Reading a mixed surface: nanobody replacements against a cupredoxin-like domain

The site on this target posed a problem of mixed chemistry. Its surface is built mostly from loops, where greasy side chains (V52, V77, P78, I98, V124) sit among polar or charged ones (N51, D75, S76, D123, H125, Q127, Q128). A binder has to cover the greasy patches without stranding the polar groups beside them. The target was an EfeO-type cupredoxin-like domain-containing protein, and the binder was a nanobody, a single antibody domain that reaches its target mainly through three loops, CDR1 to CDR3. Residues are numbered sequentially along each chain.

Target sequence: MTAAPATASPTVAVTDTPAPTETSAPVTETATPSPTNGGGQSVTIDLVAENVAFDTGTLTVPSGAEVTVSFDNRDSVPHNLAVYETVSADNPVFVGEIFSGPAQMTYTFTAPGEPGIYFFRCDVHPQQMTGDFIVE

Starting nanobody sequence: QVQLVESGGGLVQAGGSLRLSCTASGRTDIIDEMAWFRQAPGKEREFLATVNLDTDKTYYMDSVKGRFTISRDKGKNTVYLQMDSLKPEDTAVYYCTAYALSDGLKEYWGQGTQVTVSS

This is the structural model for those sequences.
């Protein structure tokens, strides 16, 4: 029985539509029909940093989606969200502004068009705060 | 406990330089990161720069990048902020902070040192 951590990546509600829906959940693994690279869905992710840790090790978005991350830094130390093509961090997808907390920041960026497993981290704490950024 | 003492503040003319120091004492073995903040009159506290004490990696806010340099002296548990090309808008109380990251976040703050930049 898969105690599916897939529940950690719920289906994204389309945020361009002003539907009164609970949409605070992270992105979903299911998006049918998946849009093409240019067709972009909008996804909203709630991400928390606390005790020098992200609240999840996995973020999942549709290929080419417009991603909005509501980032809640509950620590006083600075954090950001940065997404890279690989763990070497040589090729950024998105590098968010570093800010200290307690505070919130909204990041927006376009997800890669090519499906695959990408890498996210806090640039200030790359040893402690990492995860997989999954593009489907 | 960890105590932080800042020094090096003062009055300087625009275009001048100052070097702030922050010395940690007490249980300095638990400190993983040190940073500088400032607070100008009537403004919120502003993060400036940080240094990771294990890797020596540094980060700077854009407002001070290229003008301010954070550095450290491992033997003295001391972190510095070299401030060059000072402007009147750099006038503020400058605070040193230290962070212990094991077992959750613990933070320590100094009392601050005044920097006044006259035109």
């Amino acid at each position: 029985m898969t105690a599916a951590p897939a529940t950690a990546s719920p289906t994204v509600a389309v945020t361009d539509t002003p539907a009164p829906t609970e949409t605070s959940a992270p992105v979903t693994e299911t998006a049918t029909p998946s849009p093409t690279n240019g067709g972009g869905q909008s996804v909203t992710i709630d991400l928390v940093a606390e005790n020098v840790a992200f609240d999840t090790g996995t973020l999942t978005v549709p290929s080419g989606a417009e991603v909005t991350v509501s980032f809640d830094n509950r620590d006083s130390v600075p954090h950001n969200l940065a997404v890279y093509e690989t763990v070497s961090a040589d090729n950024p997808v998105f590098v968010g502004e570093i800010f200290s907390g307690p505070a919130q920041m909204t990041y927006t960026f376009t997800a890669p068009g090519e499906p695959g497993i990408y890498f996210f981290r806090c640039d200030v704490h790359p040893q402690q705060m990492t995860g997989d950024f999954i593009v489907e | 406990q960890v105590q932080l003492v800042e020094s090096g503040g003062g009055l300087v003319q625009a275009g001048g330089s100052l070097r702030l120091s922050c010395t940690a004492s007490g249980r300095t073995d638990i400190i993983d990161e040190m940073a500088w903040f400032r607070q100008a009159p009537g403004k919120e506290r502003e993060f400036l720069a940080t240094v990771n004490l294990d890797t020596d990696k540094t980060y700077y806010m854009d407002s001070v990048k290229g003008r301010f340099t954070i550095s450290r002296d491992k033997g003295k548990n001391t972190v510095y902020l070299q401030m060059d090309s000072l402007k009147p808008e750099d006038t503020a109380v400058y605070y040193c902070t230290a962070y212990a990251l094991s077992d959750g976040l613990k933070e320590y703050w100094g009392q601050g040192t005044q920097v006044t930049v006259s035109s």

Every structure here was a model, and every effect on binding was computed from how a structure predictor judged the interface; nothing was measured. Each mutant was compared with the reference, the best design so far, and replaced it only if it came out ahead.

In the starting model, E33 in CDR1 hydrogen-bonded to target H125. Y59 in CDR2 lay against I98, D123 and V124, and its side chain hydrogen-bonded to the backbone of D123. In CDR3, Y99 touched V77, L101 touched V52, L105 covered D75, S76 and V77, and E107 hydrogen-bonded to S76. Framework residues F37 and F47 met S100 and P78.

The first mutant carried E to T at position 107, near the end of CDR3. It was expected to hurt binding, and the reference stayed as it was. E107 had made a hydrogen bond to the target's S76. The model could not place the mutant with confidence, so T107's contacts are unknown. A plausible reason is that the shorter T could not replace what E had supplied.

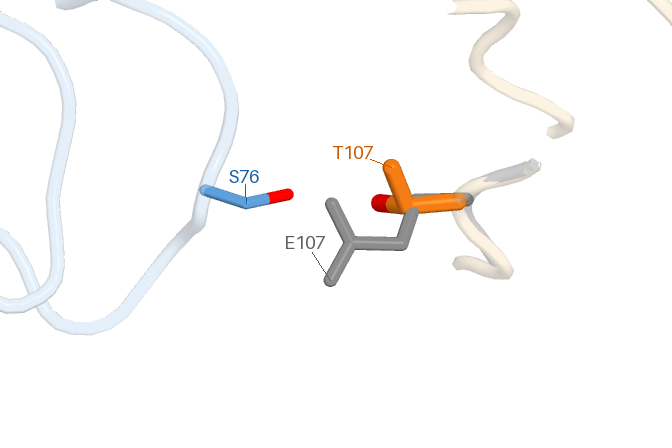
E to T at position 107, laid onto the earlier design's pose, with the old side chain in gray, the new one in orange and target residue S76 in blue. Each close-up shows one of several predicted models, with close polar atoms joined by dashes; the description keeps to bonds found in a majority of the models.

The next mutant combined four replacements: D to G at position 56 and Y to L at position 59 in CDR2, with Y to S at position 99 and L to Y at position 101 in CDR3. It was expected to help, and all four entered the reference. L59 kept the contacts with I98 and V124 but gave up those with D123, including the hydrogen bond. S99 had only a slight contact with V77, where Y99 had packed against it. Y101 still covered V52 and now reached H125 as well, and the backbone of L105 gained a hydrogen bond to N51. F37 lost S100, and position 56 had no steady contact before or after. The broader reach of Y101 may have contributed, but the four replacements were never separated, so none can take the credit.

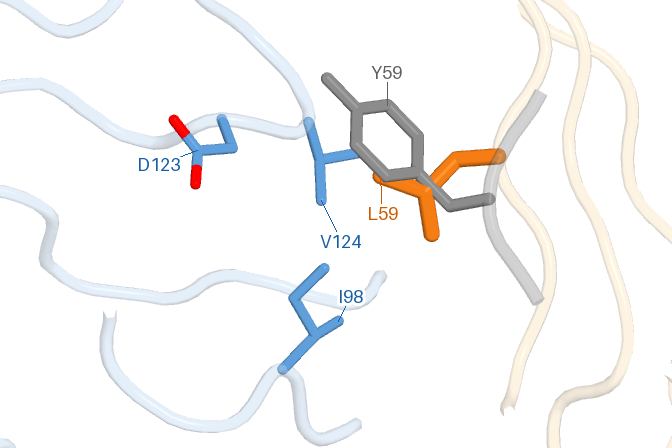
Y to L at position 59, with target residues I98, D123 and V124.

Position 107 came up again, this time as E to V. The modelled interaction became much stronger, and V107 was carried forward. The hydrogen bond to S76 disappeared, and V107 itself made only light contact with S76 and V77. Its neighbour L105, however, now also packed against N51 and V52. T and V are similar in size, but V is nonpolar, so the likeliest inference is that this spot beside V77 favors a greasy side chain over a polar one. The two were tested in different references, which leaves some doubt.

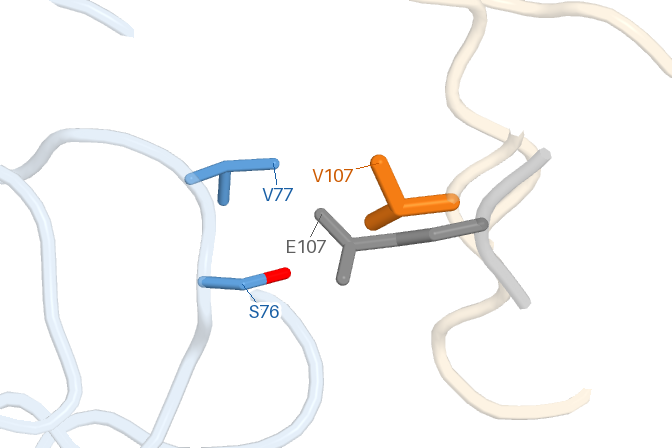
E to V at position 107, with target residues S76 and V77.

Another four-part mutant followed: L to F at position 59, S to G at position 99, L to A at position 105 and V to S at position 107. It fell far behind in the prediction, and the reference was kept. F59 moved to R121 and D123, leaving I98 and V124. A105 held on to D75 but lost N51, V52 and V77, though its backbone bonded to S76. S107 hydrogen-bonded to the backbone of S76 and touched V77, while G99 touched nothing steadily. The whole pose shifted, giving F37 contact with P78 and F47 contact with V124. The small A105 probably covered too little greasy surface, but the blame cannot be divided with certainty.

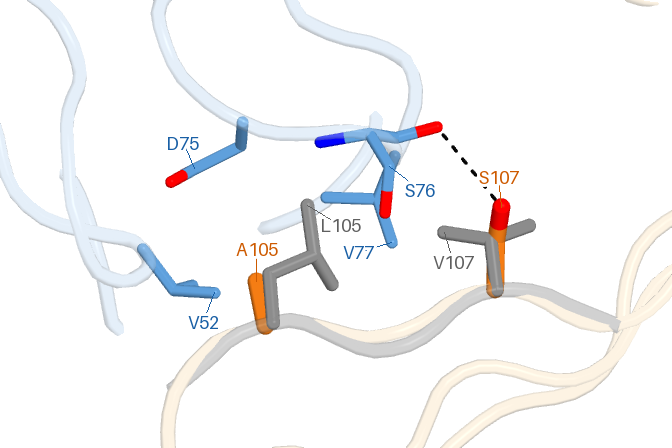
L to A at position 105 and V to S at position 107, with the old binder laid onto the new pose and target residues V52, D75, S76 and V77.

In CDR2, a single replacement took K to W at position 57. This mutant came out ahead in the prediction, and W57 joined the reference. K57 had only grazed P126. W57 packed against P126, and its side chain hydrogen-bonded to the backbone of D123. Nearby, T55 picked up Q127, while Y101 lost H125 and L105 lost its packing on N51. A large aromatic side chain that can also hydrogen-bond plausibly suits a proline next to an exposed backbone group.

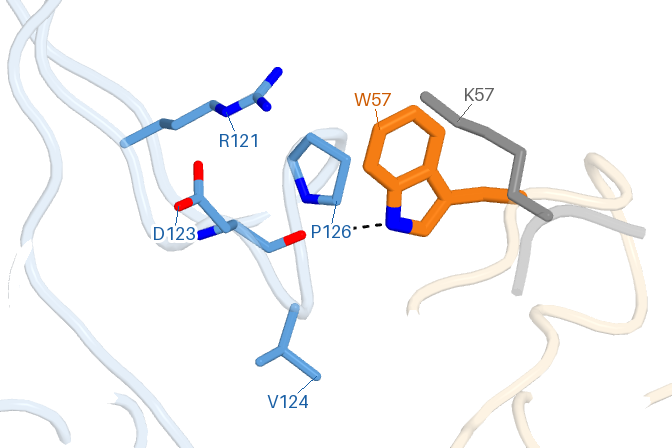
K to W at position 57, with target residues R121, D123, V124 and P126.

The following mutant held N to Q at position 52, W to Y at position 57, L to K at position 59 and Y to S at position 101. Its modelled interaction was far weaker, so the reference did not change. Q52 gained a hydrogen bond to Q128, where N52 had made only slight contact, and Y57 kept both of W57's contacts. K59, however, held only V124, losing I98 and D123, and S101 lost V52 and Q128 altogether. The pose also moved. The losses at 59 and 101 are the likelier causes, since a charged and a small polar side chain replaced two that had covered greasy surface, but the bundle cannot prove it.

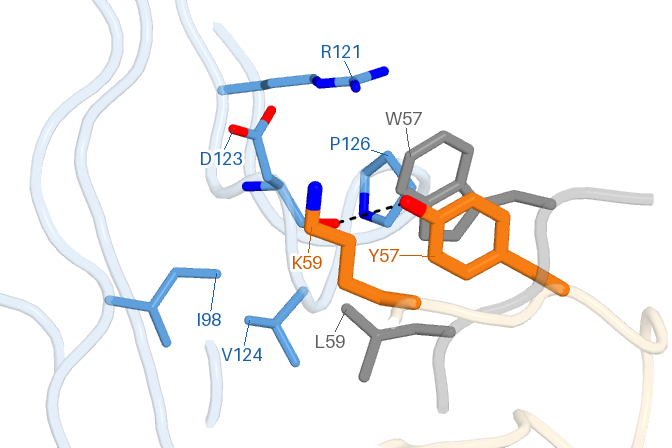
W to Y at position 57 and L to K at position 59, with target residues I98, R121, D123, V124 and P126.

Attention then moved to CDR1, with E to I at position 33. Binding was expected to suffer badly, and E33 stayed. E33 had hydrogen-bonded to H125, and greasy I cannot do so through its side chain. The mutant had no reliable pose, so any new contacts are unknown.

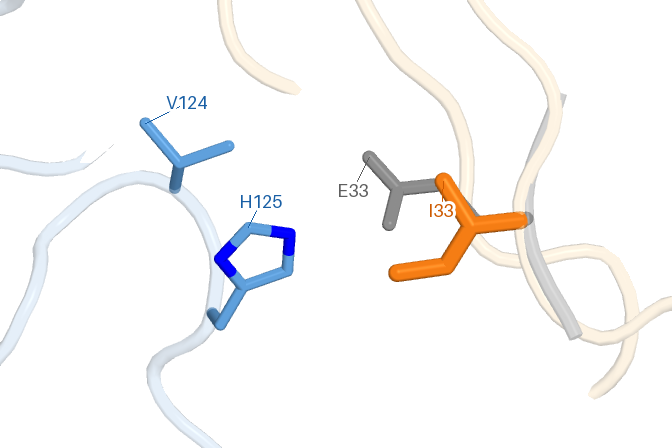
E to I at position 33, laid onto the earlier design's pose, with target residues V124 and H125.

A further mutant joined T to D at position 50, T to P at position 55, L to F at position 59 and S to G at position 99. It was expected to hurt severely, leaving the reference in place. In the reference, T50 lightly touched V124, T55 packed against Q127, L59 covered I98, D123 and V124, and S99 brushed V77. The model gave no trustworthy placement for the mutant. A charged D beside greasy V124 is an unpromising match, but which replacement did the damage remains open.

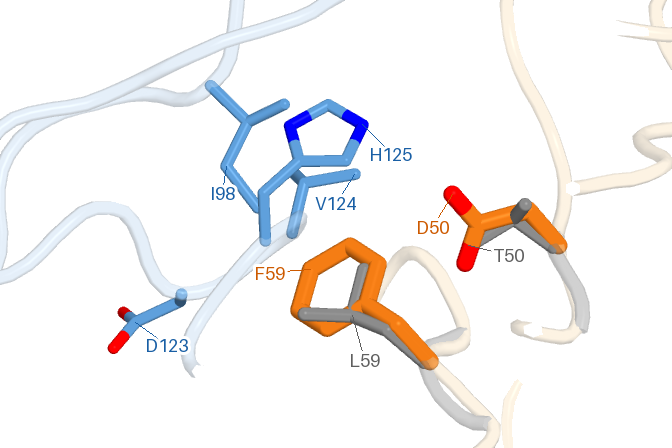
T to D at position 50 and L to F at position 59, laid onto the earlier design's pose, with target residues I98, D123, V124 and H125.

Position 105, at the heart of CDR3, next received a subtle replacement, L to I. The mutant dropped far behind in the prediction, and L105 was retained. I105 packed against N51, V52 and D75, but contact with V77 and the backbone hydrogen bond to N51 were gone. The pose shifted, and Y101 let go of Q128. I is as greasy as L and the same size, so the difference probably lay in its branched shape.

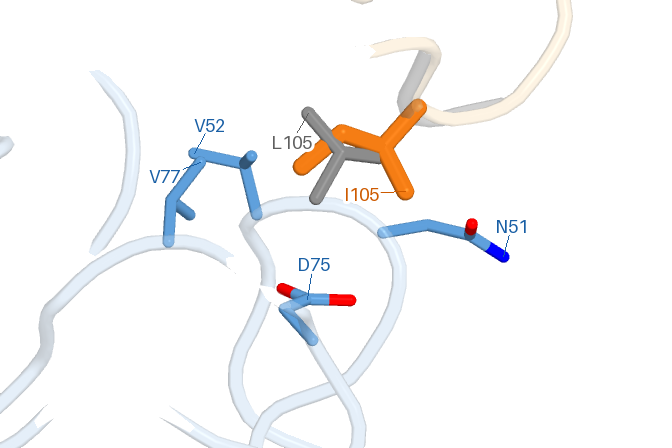
L to I at position 105, with the old binder laid onto the new pose and target residues N51, V52, D75 and V77.

The same exchange, L to I, was then made at position 59 in CDR2. Here the prediction hardly moved, and the reference kept L59. I59 still packed against D123 and V124 but lost I98. The pose shifted, Y101 regained H125, and T55 lost Q127. This spot appeared to tolerate either greasy shape.

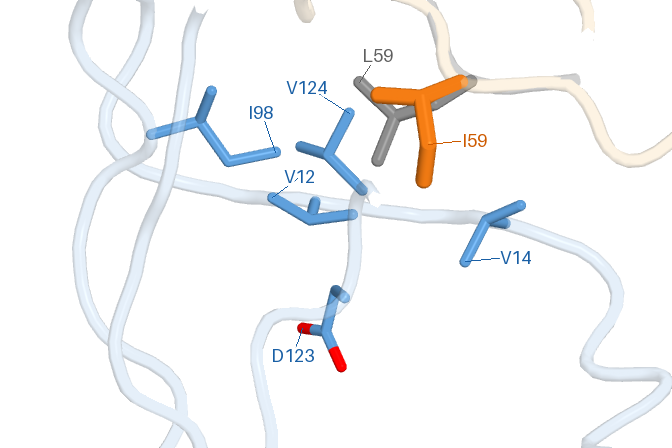
L to I at position 59, with the old binder laid onto the new pose and target residues V12, V14, I98, D123 and V124.

Back at position 105, the replacement was L to Y. The modelled interaction became much weaker, and L105 again remained. Y105 touched N51, V52 and D75, but, as with I105, V77 and the backbone hydrogen bond to N51 were lost. In the shifted pose, T55 lost Q127 and W57 lost its bond to the backbone of D123. Y is bulkier than L, and its size may have been hard to fit.

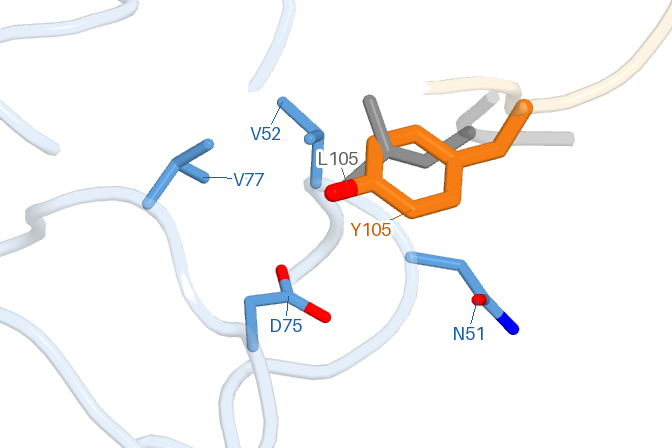
L to Y at position 105, with the old binder laid onto the new pose and target residues N51, V52, D75 and V77.

At position 101, also in CDR3, Y gave way to F. This mutant ran level with the reference, which stayed unchanged. F101 kept V52 and Q128 and added H125, although the pose shifted. Since F is Y without its hydroxyl, the aromatic ring seemed to matter more than that polar group.

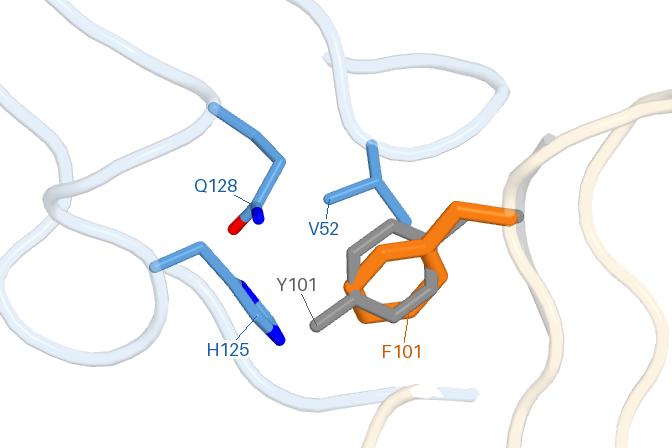
Y to F at position 101, with the old binder laid onto the new pose and target residues V52, H125 and Q128.

Position 101 also received Y to K. That mutant was expected to bind far worse, and Y101 was kept. Y101 had packed against V52 and Q128; the pose with K101 was too uncertain to read. K brings a positive charge and no ring, a poor exchange beside greasy V52.

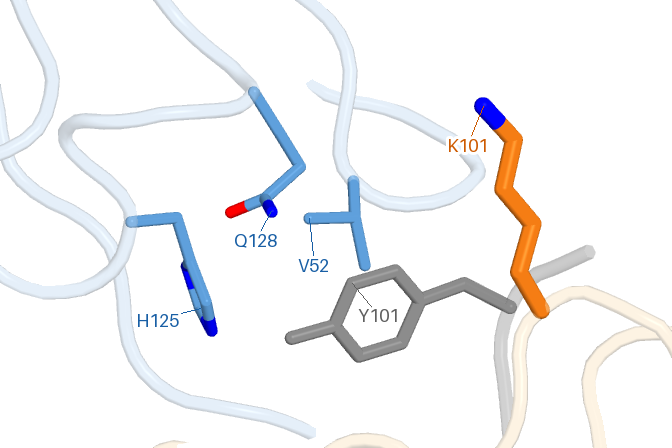
Y to K at position 101, laid onto the earlier design's pose, with target residues V52, H125 and Q128.

In CDR1, E to H was made at position 33. The prediction turned sharply against it, and the reference held. E33's hydrogen bond to H125 was again at stake, and again no dependable pose emerged. H can hydrogen-bond, but it lacks the negative charge of E, which may be what suits H125.

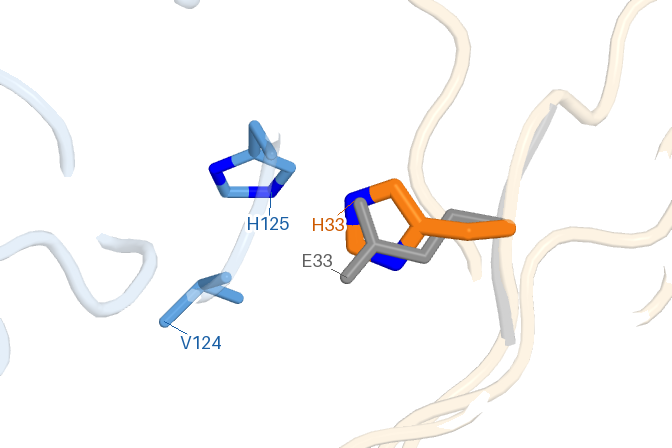
E to H at position 33, laid onto the earlier design's pose, with target residues V124 and H125.

One more mutant put together T to W at position 50, W to I at position 57, L to E at position 59 and V to Y at position 107. It was expected to be far worse, and the reference stood. The replacements affected W57's contacts with P126 and the backbone of D123, L59's cover over I98, D123 and V124, and the light touches of T50 and V107. With no confident placement, their fates are unknown. E59 would set a negative charge near D123, a likely penalty, though not one that can be isolated.

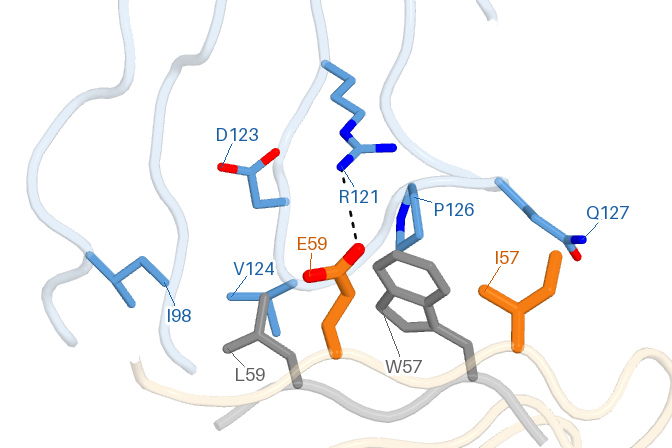
W to I at position 57 and L to E at position 59, with target residues I98, R121, D123, V124, P126 and Q127.

The best design overall was therefore the reference set by W57. It differed from the start by G56, W57, L59, S99, Y101 and V107, and its modelled interaction was far stronger than the starting one.

Final nanobody sequence: QVQLVESGGGLVQAGGSLRLSCTASGRTDIIDEMAWFRQAPGKEREFLATVNLDTGWTLYMDSVKGRFTISRDKGKNTVYLQMDSLKPEDTAVYYCTASAYSDGLKVYWGQGTQVTVSS

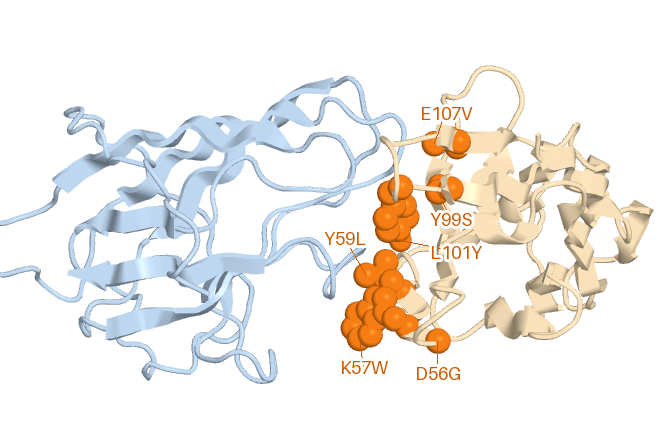
The whole final complex, with the target in pale blue, the binder in pale orange and the side chains that differ from the start as orange spheres.

What, then, did the predictions favor against this target? In CDR1, they favored an acid at position 33 facing H125; neither greasy I nor neutral-to-basic H would do. In CDR2, they favored a large aromatic W at 57, against P126 and the backbone of D123. Y kept those contacts, but only inside a failed bundle, so its own merit is unknown. Position 59 called for a greasy, aliphatic side chain over I98 and V124, with L and I about equal; F, K and E appeared there only in failing combinations, which makes them doubtful rather than excluded.

In CDR3, position 105 was the most exacting. L was favored over both I and Y, and the loss of V77 and of the backbone bond to N51 accompanied each failure. Position 101 wanted an aromatic ring over V52, Y or F, and not K. Position 107 favored small, greasy V near S76 and V77, even at the cost of a hydrogen bond. The broader lesson is to match greasy with greasy, keep the acid opposite H125, and avoid placing charge over the V52 and I98 patches. A new hydrogen bond, as Q52 showed, does not guarantee a better prediction when other contacts are lost alongside it.